Student: The target is a DUF5679 domain-containing protein, a name that marks a domain of unknown function. The binder is an antibody Fv, numbered sequentially along each chain.
Target sequence: MNEPTPSGPAPTQPSPVMGYCVKCREKRTMKDAKEVTMPGKGGERRAMKGVCEKCGTGMYRILGKK
Starting design, heavy-chain then light-chain: VH: QVQLQESGPGLVKPSETLSLTCTVSGGSSDGIIDYVGWIRQPPGKGLEWIGSIFGVGETYYNPSLKSRVTISVDTSKNQFSLKMNSMTAADTAVYYCARGRLPLVGGIIYLNGPQFDYWGQGTLVTVSS VL: QSALTQPPSVSGAPGQRVAISCTGSSANIGAGNDVHWYQQLPRTAPKLLIYGNNKRPSGVPDRFSGSQSGTSASLVITGLQPEDEADYFCQSEDSSNNPEVFGTGTKVTVL

Co-folded model of the target and the binder:
Amino acid sequence: MNEPTPSGPAPTQPSPVMGYCVKCREKRTMKDAKEVTMPGKGGERRAMKGVCEKCGTGMYRILGKK
Amino acid sequence: QVQLQESGPGLVKPSETLSLTCTVSGGSSDGIIDYVGWIRQPPGKGLEWIGSIFGVGETYYNPSLKSRVTISVDTSKNQFSLKMNSMTAADTAVYYCARGRLPLVGGIIYLNGPQFDYWGQGTLVTVSS
Amino acid sequence: QSALTQPPSVSGAPGQRVAISCTGSSANIGAGNDVHWYQQLPRTAPKLLIYGNNKRPSGVPDRFSGSQSGTSASLVITGLQPEDEADYFCQSEDSSNNPEVFGTGTKVTVL
């Protein structure tokens, strides 16, 4: 399903996680992204877990807590 | 700075389960979650990667060992565990835990190409009937 | 391939150059995966010597250098010293499921 109304102010795309893939050595998007909650040293952390769209390398985009 | 220490029994009987722990102290001040690998070395032979765990539960295993290996973490103690079932004489080896350095780029941690930059001193496990 | 292939031994006199090959396949080194190298002195744990094909951690002398081409990598030691007598292992990633593979190991003997 496409976004309901992309006219001007509409959200761009379904939260693509952009980043430099260290294996491809290029800017890539995260495929199969899923939000997860992870314990960390300073408490719980939210993250987007997925894989590089090209090479399949695992990725975690850290959200919220730093 | 980062220190790893293996602990567990040095002698295991055939068919029994090996249970080792690795305590990690120090670590990254920037909040990077530890990637810990288990590597073994039979006497006089080379290094074999057993498996790894990232943070609190994502595990990766050597396919040839996967059916009998479990790696886990107790985050309250920062302790990483290796269990290996059905031990045989061929499993006699020095067992190491090691910290793998993972890239953090633009707020993303990548699970590839770990550099094992800190190693424990290793523990000899002998499987003897 | 369950391991990267290295020669079992190489030797050289003090001051000389030795090279250690690390032969992989299109599934590991040939897929663009980096190669790391470890030095293991007798009765000690391995120590990271080269990472990312050719980079040296702090404290590693510049007489150690690494390179990668095609499906193979190489560690070169110039100005060989007696303390370089050790086992050397390469490491890379194999297949899409991130299995880490080590080389078969090379014993360097200083004559």
What does the site look like?

Tutor: It is mostly strand: target G19 to C21, M38, R45, K49 and T57 to I62, with loop residues V22, K23 and P39 to K41 alongside. So the binder meets greasy side chains (V22, M38, M59, I62), tyrosines (Y20, Y60) and positive charges (K23, K49).

In the starting model, heavy-chain CDR-H3 does most of the work. Its G107, I109 and L111 pair backbone to backbone with target I62, Y60 and G58. In CDR-H2, heavy-chain E58 forms a salt bridge with target K49, while light-chain N33 hydrogen-bonds to target K23. Every structure and outcome we discuss is a computer model's prediction, and no experiment has tested any of them.

Student: Start with heavy-chain N112, late in CDR-H3, where it touches target T57. What does N112Y do?

Tutor: Predicted affinity increases greatly, and this variant becomes the current lead. N112 is small and polar and rests against T57; Y112 reaches target V22 and K23 instead. A likely reason is that a large aromatic ring covers V22 and the greasy part of K23 better than asparagine can. Heavy-chain T75 also gains a contact with target P39.

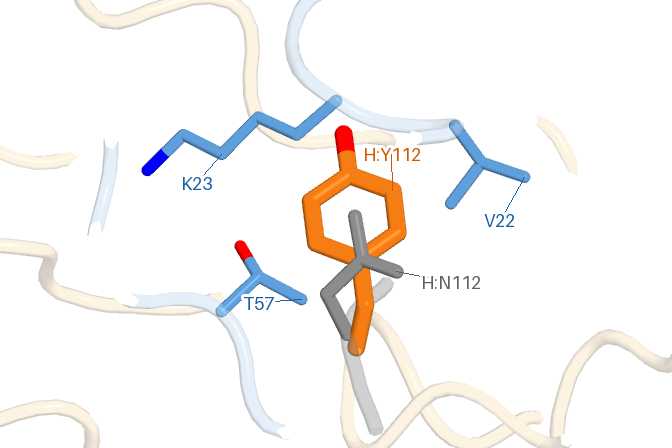
Heavy-chain N112Y beside target V22, K23 and T57, with the old side chain gray, the new one orange and the target residues blue. The close-ups each come from a single predicted structure, whose polar contacts are dashed; the description keeps to bonds found in a majority of the models.

Student: Next, V56T in heavy-chain CDR-H2. V56 sits on target M38 and P39, so does a polar side chain fit there?

Tutor: Predicted affinity stays about level, so V56 remains. T56 gives up the contacts with M38 and P39 but gains a hydrogen bond to target Y60 and rests against it. Perhaps the polar gain offsets the greasy loss.

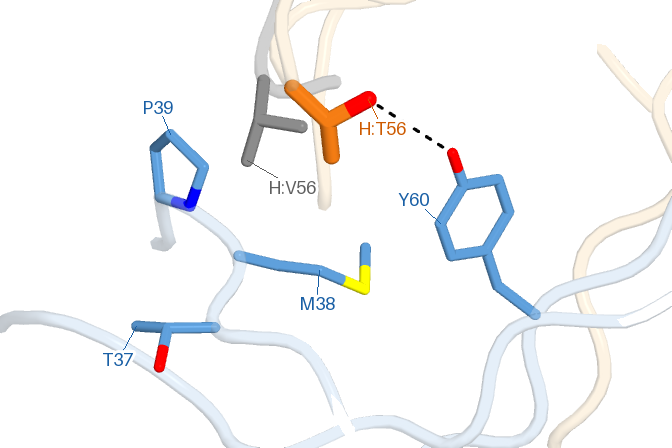
Heavy-chain V56T near target T37, M38, P39 and Y60.

Student: Then I108T, in the middle of CDR-H3. I108 lies against target M59 and R61, and threonine is smaller and more polar.

Tutor: With this mutation, predicted affinity increases, and T108 joins Y112 in the current lead. The contacts don't explain it, because T108 touches the same two residues. One tentative reading is that a side chain with some polarity suits a spot beside charged R61.

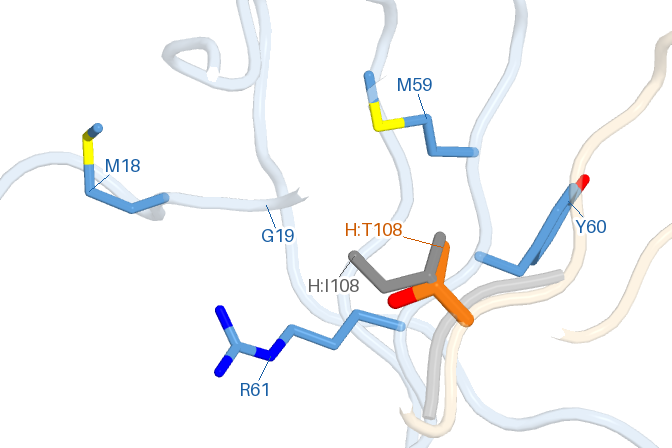
Heavy-chain I108T near target M18, G19, M59, Y60 and R61.

Student: What about V105I, early in CDR-H3? V105 packs against target V22, and isoleucine is slightly larger.

Tutor: There is no real change in predicted affinity, and V105 stays. I105 also packs against V22. Both side chains are greasy, so the extra bulk seems to add little.

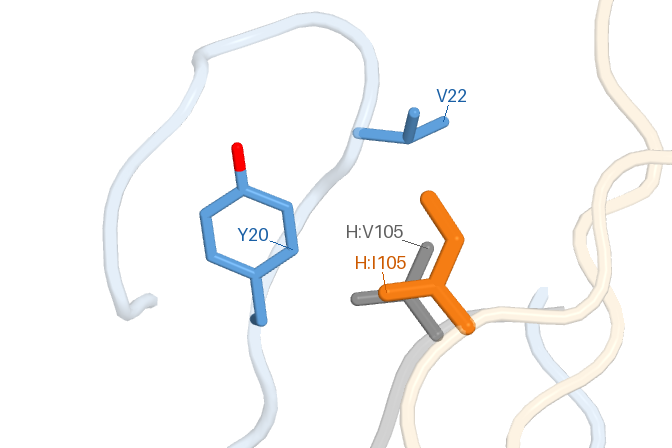
Heavy-chain V105I beside target Y20 and V22.

Student: Over to the light chain: A31G in CDR-L1, at the edge of the site near target K23.

Tutor: Predicted affinity is essentially unchanged, and A31 is kept. Alanine only grazes K23, and so does glycine. With so little contact to begin with, removing a methyl group probably has little to act on.

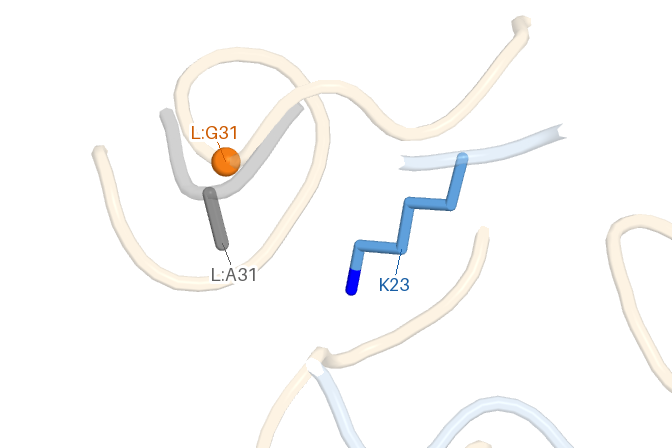
Light-chain A31G near target K23.

Student: Now a double variant in heavy-chain CDR-H3: Y110T with Y112G. Y110 hydrogen-bonds to the backbone of target Y20 and packs on Y20, C21, V22, T57 and M59. Y112 covers V22, K23 and T57.

Tutor: Predicted affinity decreases, so the current lead stands. T110 now hydrogen-bonds to the backbone of V22 and touches only V22 and T57, while G112 has no lasting contact with the target. Heavy-chain V105 and T108 pick up contacts with Y20, but T108 leaves R61. Losing aromatic surface may be the cost, though this pair can't say which mutation is responsible.

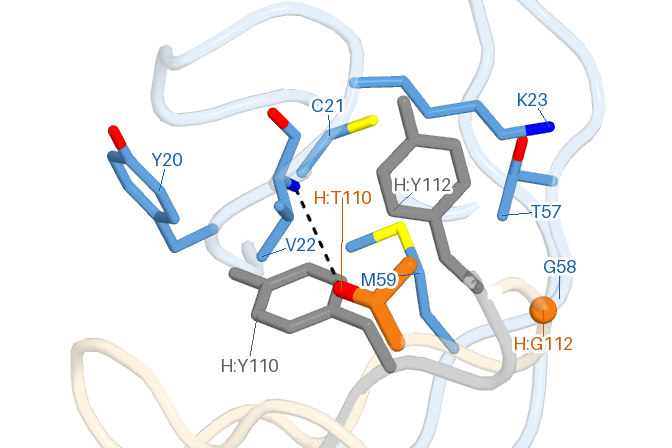
Heavy-chain Y110T and Y112G near target Y20, C21, V22, K23, T57, G58 and M59.

Student: E58D in CDR-H2 keeps the negative charge on a shorter side chain. Does it still serve target K49?

Tutor: It does in the model, and predicted affinity is about the same; E58 is retained. D58 keeps the salt bridge with K49 and also hydrogen-bonds to target Y60. The preserved charge probably matters more here than the length.

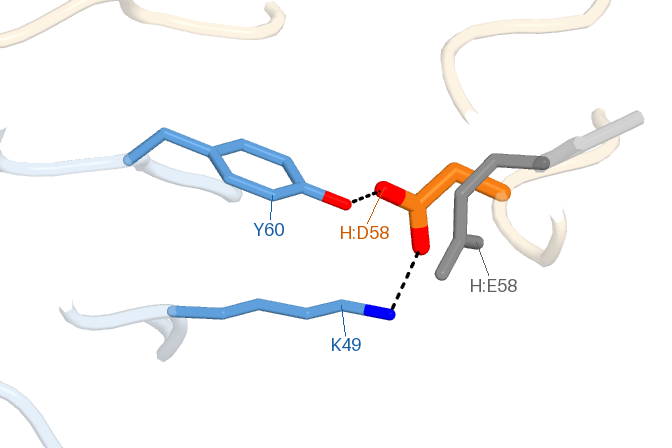
Heavy-chain E58D beside target K49 and Y60.

Student: F54Y, also in CDR-H2, adds just a hydroxyl to a ring that sits on target M38 and Y60.

Tutor: That mutation lowers predicted affinity, and F54 stays. Y54 touches the same residues and makes no new hydrogen bond to the target, so the contacts alone don't account for the drop. Possibly the added hydroxyl is poorly placed beside greasy M38.

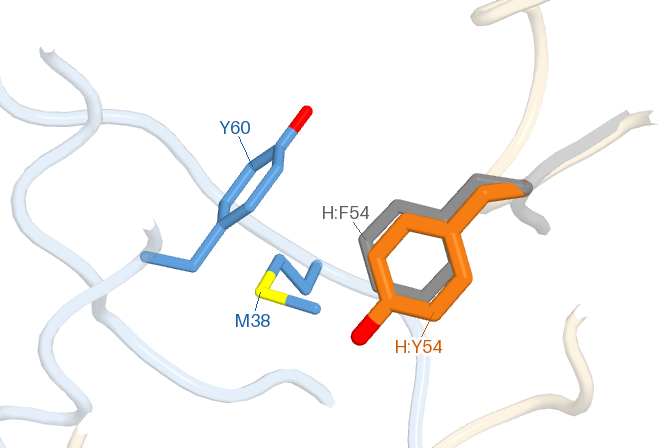
Heavy-chain F54Y beside target M38 and Y60.

Student: L111P, in CDR-H3? L111 pairs backbone to backbone with target G58 and packs on G58 and Y60.

Tutor: Predicted affinity decreases sharply, and L111 is kept. P111 still packs on G58 and Y60, but the backbone hydrogen bond is gone. Proline lacks the backbone N–H that other residues have, which plausibly explains the loss. Nearby contacts shift too: heavy-chain Y110 no longer hydrogen-bonds to the backbone of Y20, for example.

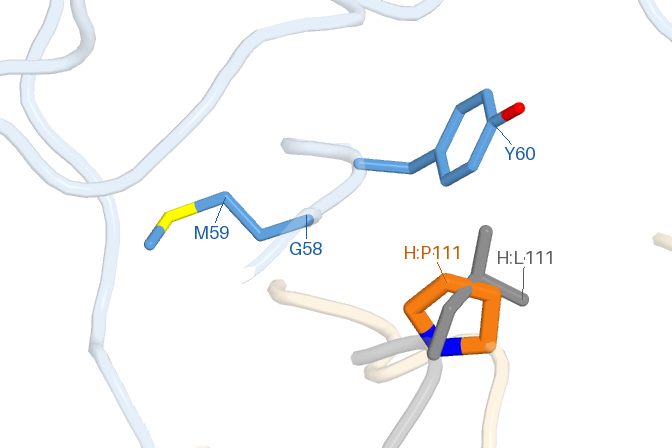
Heavy-chain L111P near target G58, M59 and Y60.

Student: Can we test Y112G by itself, with Y110 left in place?

Tutor: Yes, and here too predicted affinity falls a long way; Y112 stays. The model no longer places the loop dependably, so there are no new contacts to read. Glycine has no side chain to cover V22, K23 and T57, a likely reason for the fall. Y112G is therefore harmful on its own, and since the double variant fell less far, nothing shows that Y110T added to the damage.

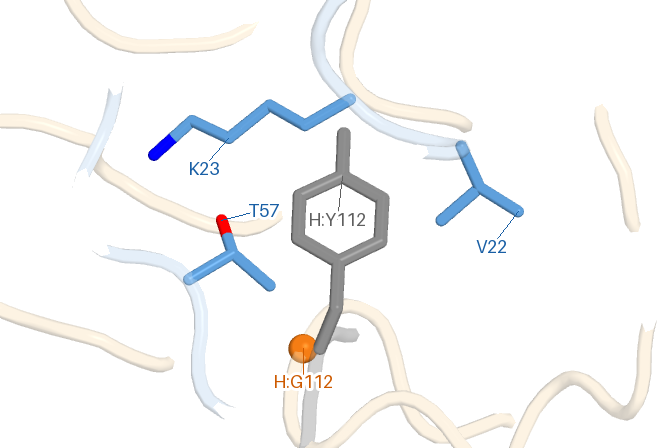
Heavy-chain Y112G near target V22, K23 and T57.

Student: Back to position 108. T108S keeps the hydroxyl and drops a methyl group.

Tutor: A large decrease in predicted affinity follows, and T108 remains. The binding pose becomes unreliable, so contacts can't explain the result. Serine keeps the polarity but loses greasy surface, which suggests that the methyl group counts beside M59.

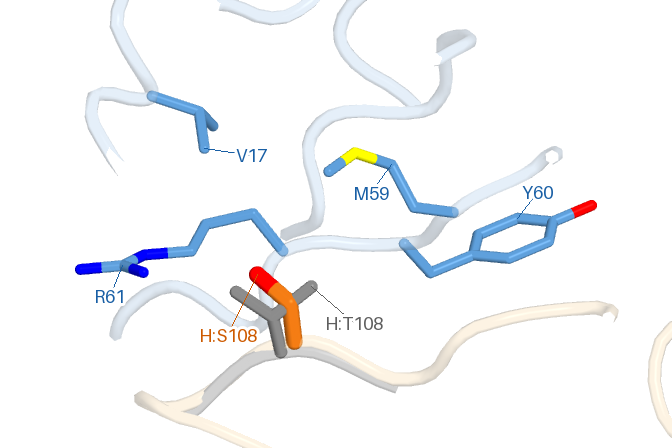
Heavy-chain T108S near target V17, M59, Y60 and R61.

Student: And T108Q, which is longer and still polar?

Tutor: Predicted affinity again decreases strongly, leaving the current lead as it was. This pose is unreliable as well. Glutamine's extra length may not fit, so polarity alone doesn't seem to be enough at 108.

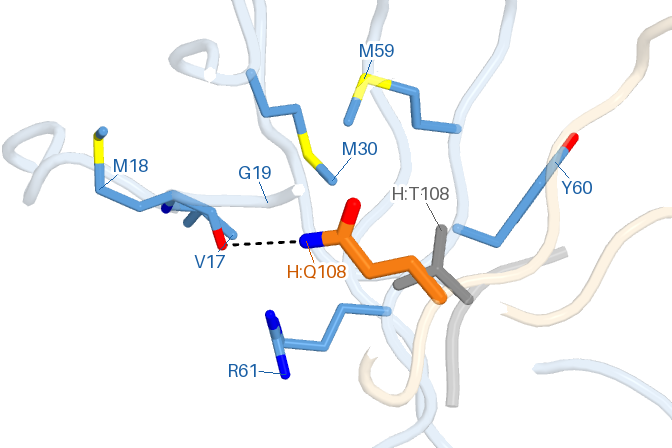
Heavy-chain T108Q near target V17, M18, G19, M30, M59, Y60 and R61.

Student: On the light chain, S95Q in CDR-L3 puts a longer side chain near target K23.

Tutor: Predicted affinity barely moves, and S95 stays. Serine hardly meets K23, and glutamine does no better. The longer polar side chain apparently finds no useful partner.

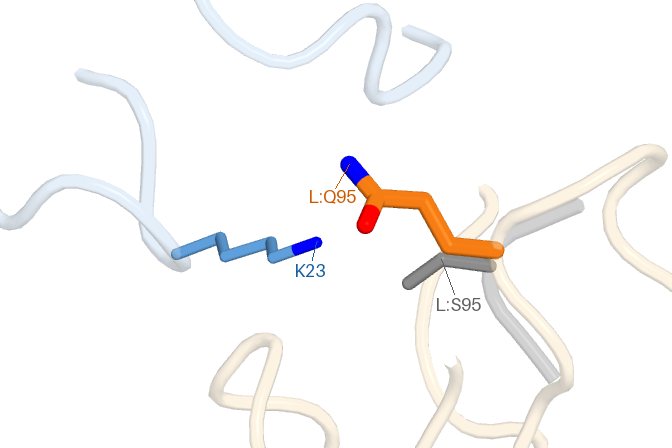
Light-chain S95Q near target K23.

Student: Another double variant in CDR-H3: T108V with L111G. Valine is close to threonine in shape but has no hydroxyl, and glycine removes the leucine side chain.

Tutor: Predicted affinity decreases steeply, so both T108 and L111 stay. With no trustworthy pose, the new contacts can't be read. Losing leucine's greasy surface over G58 and Y60 could contribute, but the mutations were made together and neither can be blamed alone.

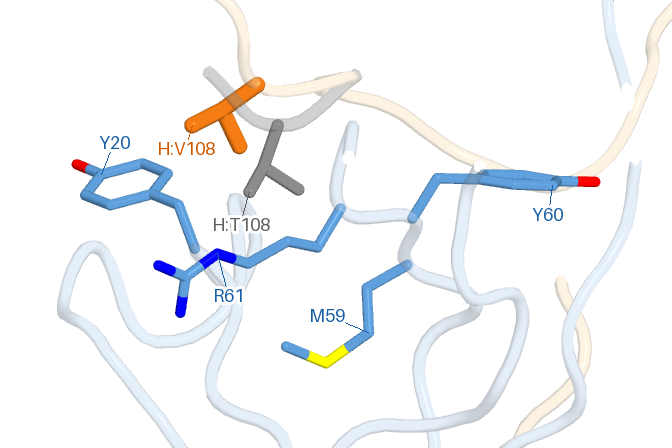
Heavy-chain T108V near target Y20, M59, Y60 and R61.

Student: I109Y, next door? I109 pairs backbone to backbone with target Y60.

Tutor: Predicted affinity decreases, and I109 is retained. Y109 keeps that backbone bond and even packs on target I62, so the listed contacts don't explain the loss. The ring's bulk may be awkward here.

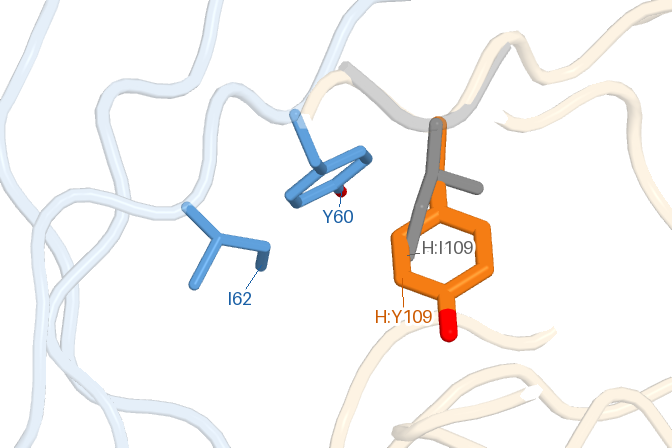
Heavy-chain I109Y beside target Y60 and I62.

Student: Now heavy-chain Y110N together with light-chain A31G. Asparagine gives up the ring that lies over Y20, C21, V22, T57 and M59.

Tutor: Predicted affinity increases, and both mutations enter the current lead. N110 hydrogen-bonds to the backbones of Y20 and V22 and packs on V22 alone. Around it, heavy-chain P103 reaches V22, V105 reaches Y20, and T108 trades R61 for G19. A compact polar side chain may suit the exposed backbone here. A31G was neutral when tried alone, so Y110N is the likelier source of the gain, but it was never tested by itself.

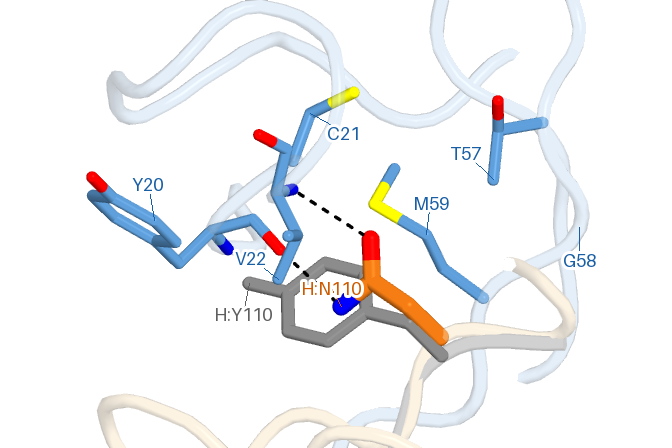
Heavy-chain Y110N near target Y20, C21, V22, T57, G58 and M59.

Student: So which design comes out best overall?

Tutor: The one we have just reached. It carries heavy-chain N112Y, I108T and Y110N plus light-chain A31G, and its predicted affinity is far higher than the starting design's.
Final design, heavy-chain then light-chain: VH: QVQLQESGPGLVKPSETLSLTCTVSGGSSDGIIDYVGWIRQPPGKGLEWIGSIFGVGETYYNPSLKSRVTISVDTSKNQFSLKMNSMTAADTAVYYCARGRLPLVGGTINLYGPQFDYWGQGTLVTVSS VL: QSALTQPPSVSGAPGQRVAISCTGSSANIGGGNDVHWYQQLPRTAPKLLIYGNNKRPSGVPDRFSGSQSGTSASLVITGLQPEDEADYFCQSEDSSNNPEVFGTGTKVTVL

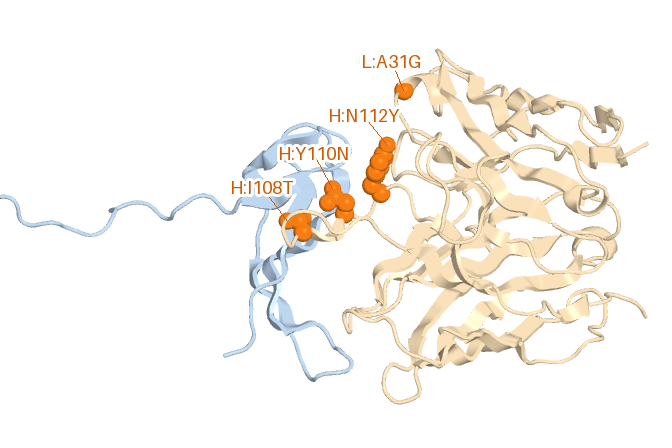
The whole final complex, with the target pale blue, the binder pale orange and the side chains that differ from the start shown as orange spheres.

Student: What does this target want from a binder?

Tutor: Above all, the predictions favor a heavy-chain CDR-H3 that lies along the target strand from G58 to I62, with G107, I109 and L111 pairing through their backbones. Proline at 111 is best avoided, and tyrosine at 109 is disfavored.

At 112, they favor a large aromatic side chain over V22 and K23; glycine is a poor choice. At 108, threonine does better than isoleucine, serine or glutamine, so small size, some greasy surface and some polarity seem to be needed together. Valine was tried there only alongside L111G, so its own effect is open. At 110, asparagine looks favorable for reaching the backbones of Y20 and V22, with the caveat that it arrived with A31G.

In CDR-H2, the predictions favor a negative charge at 58 for K49, with glutamate and aspartate about equal, and phenylalanine rather than tyrosine at 54. Position 56 tolerates valine or threonine, and 105 accepts valine or isoleucine. Light-chain 31 and 95 look permissive, so changes there promise little.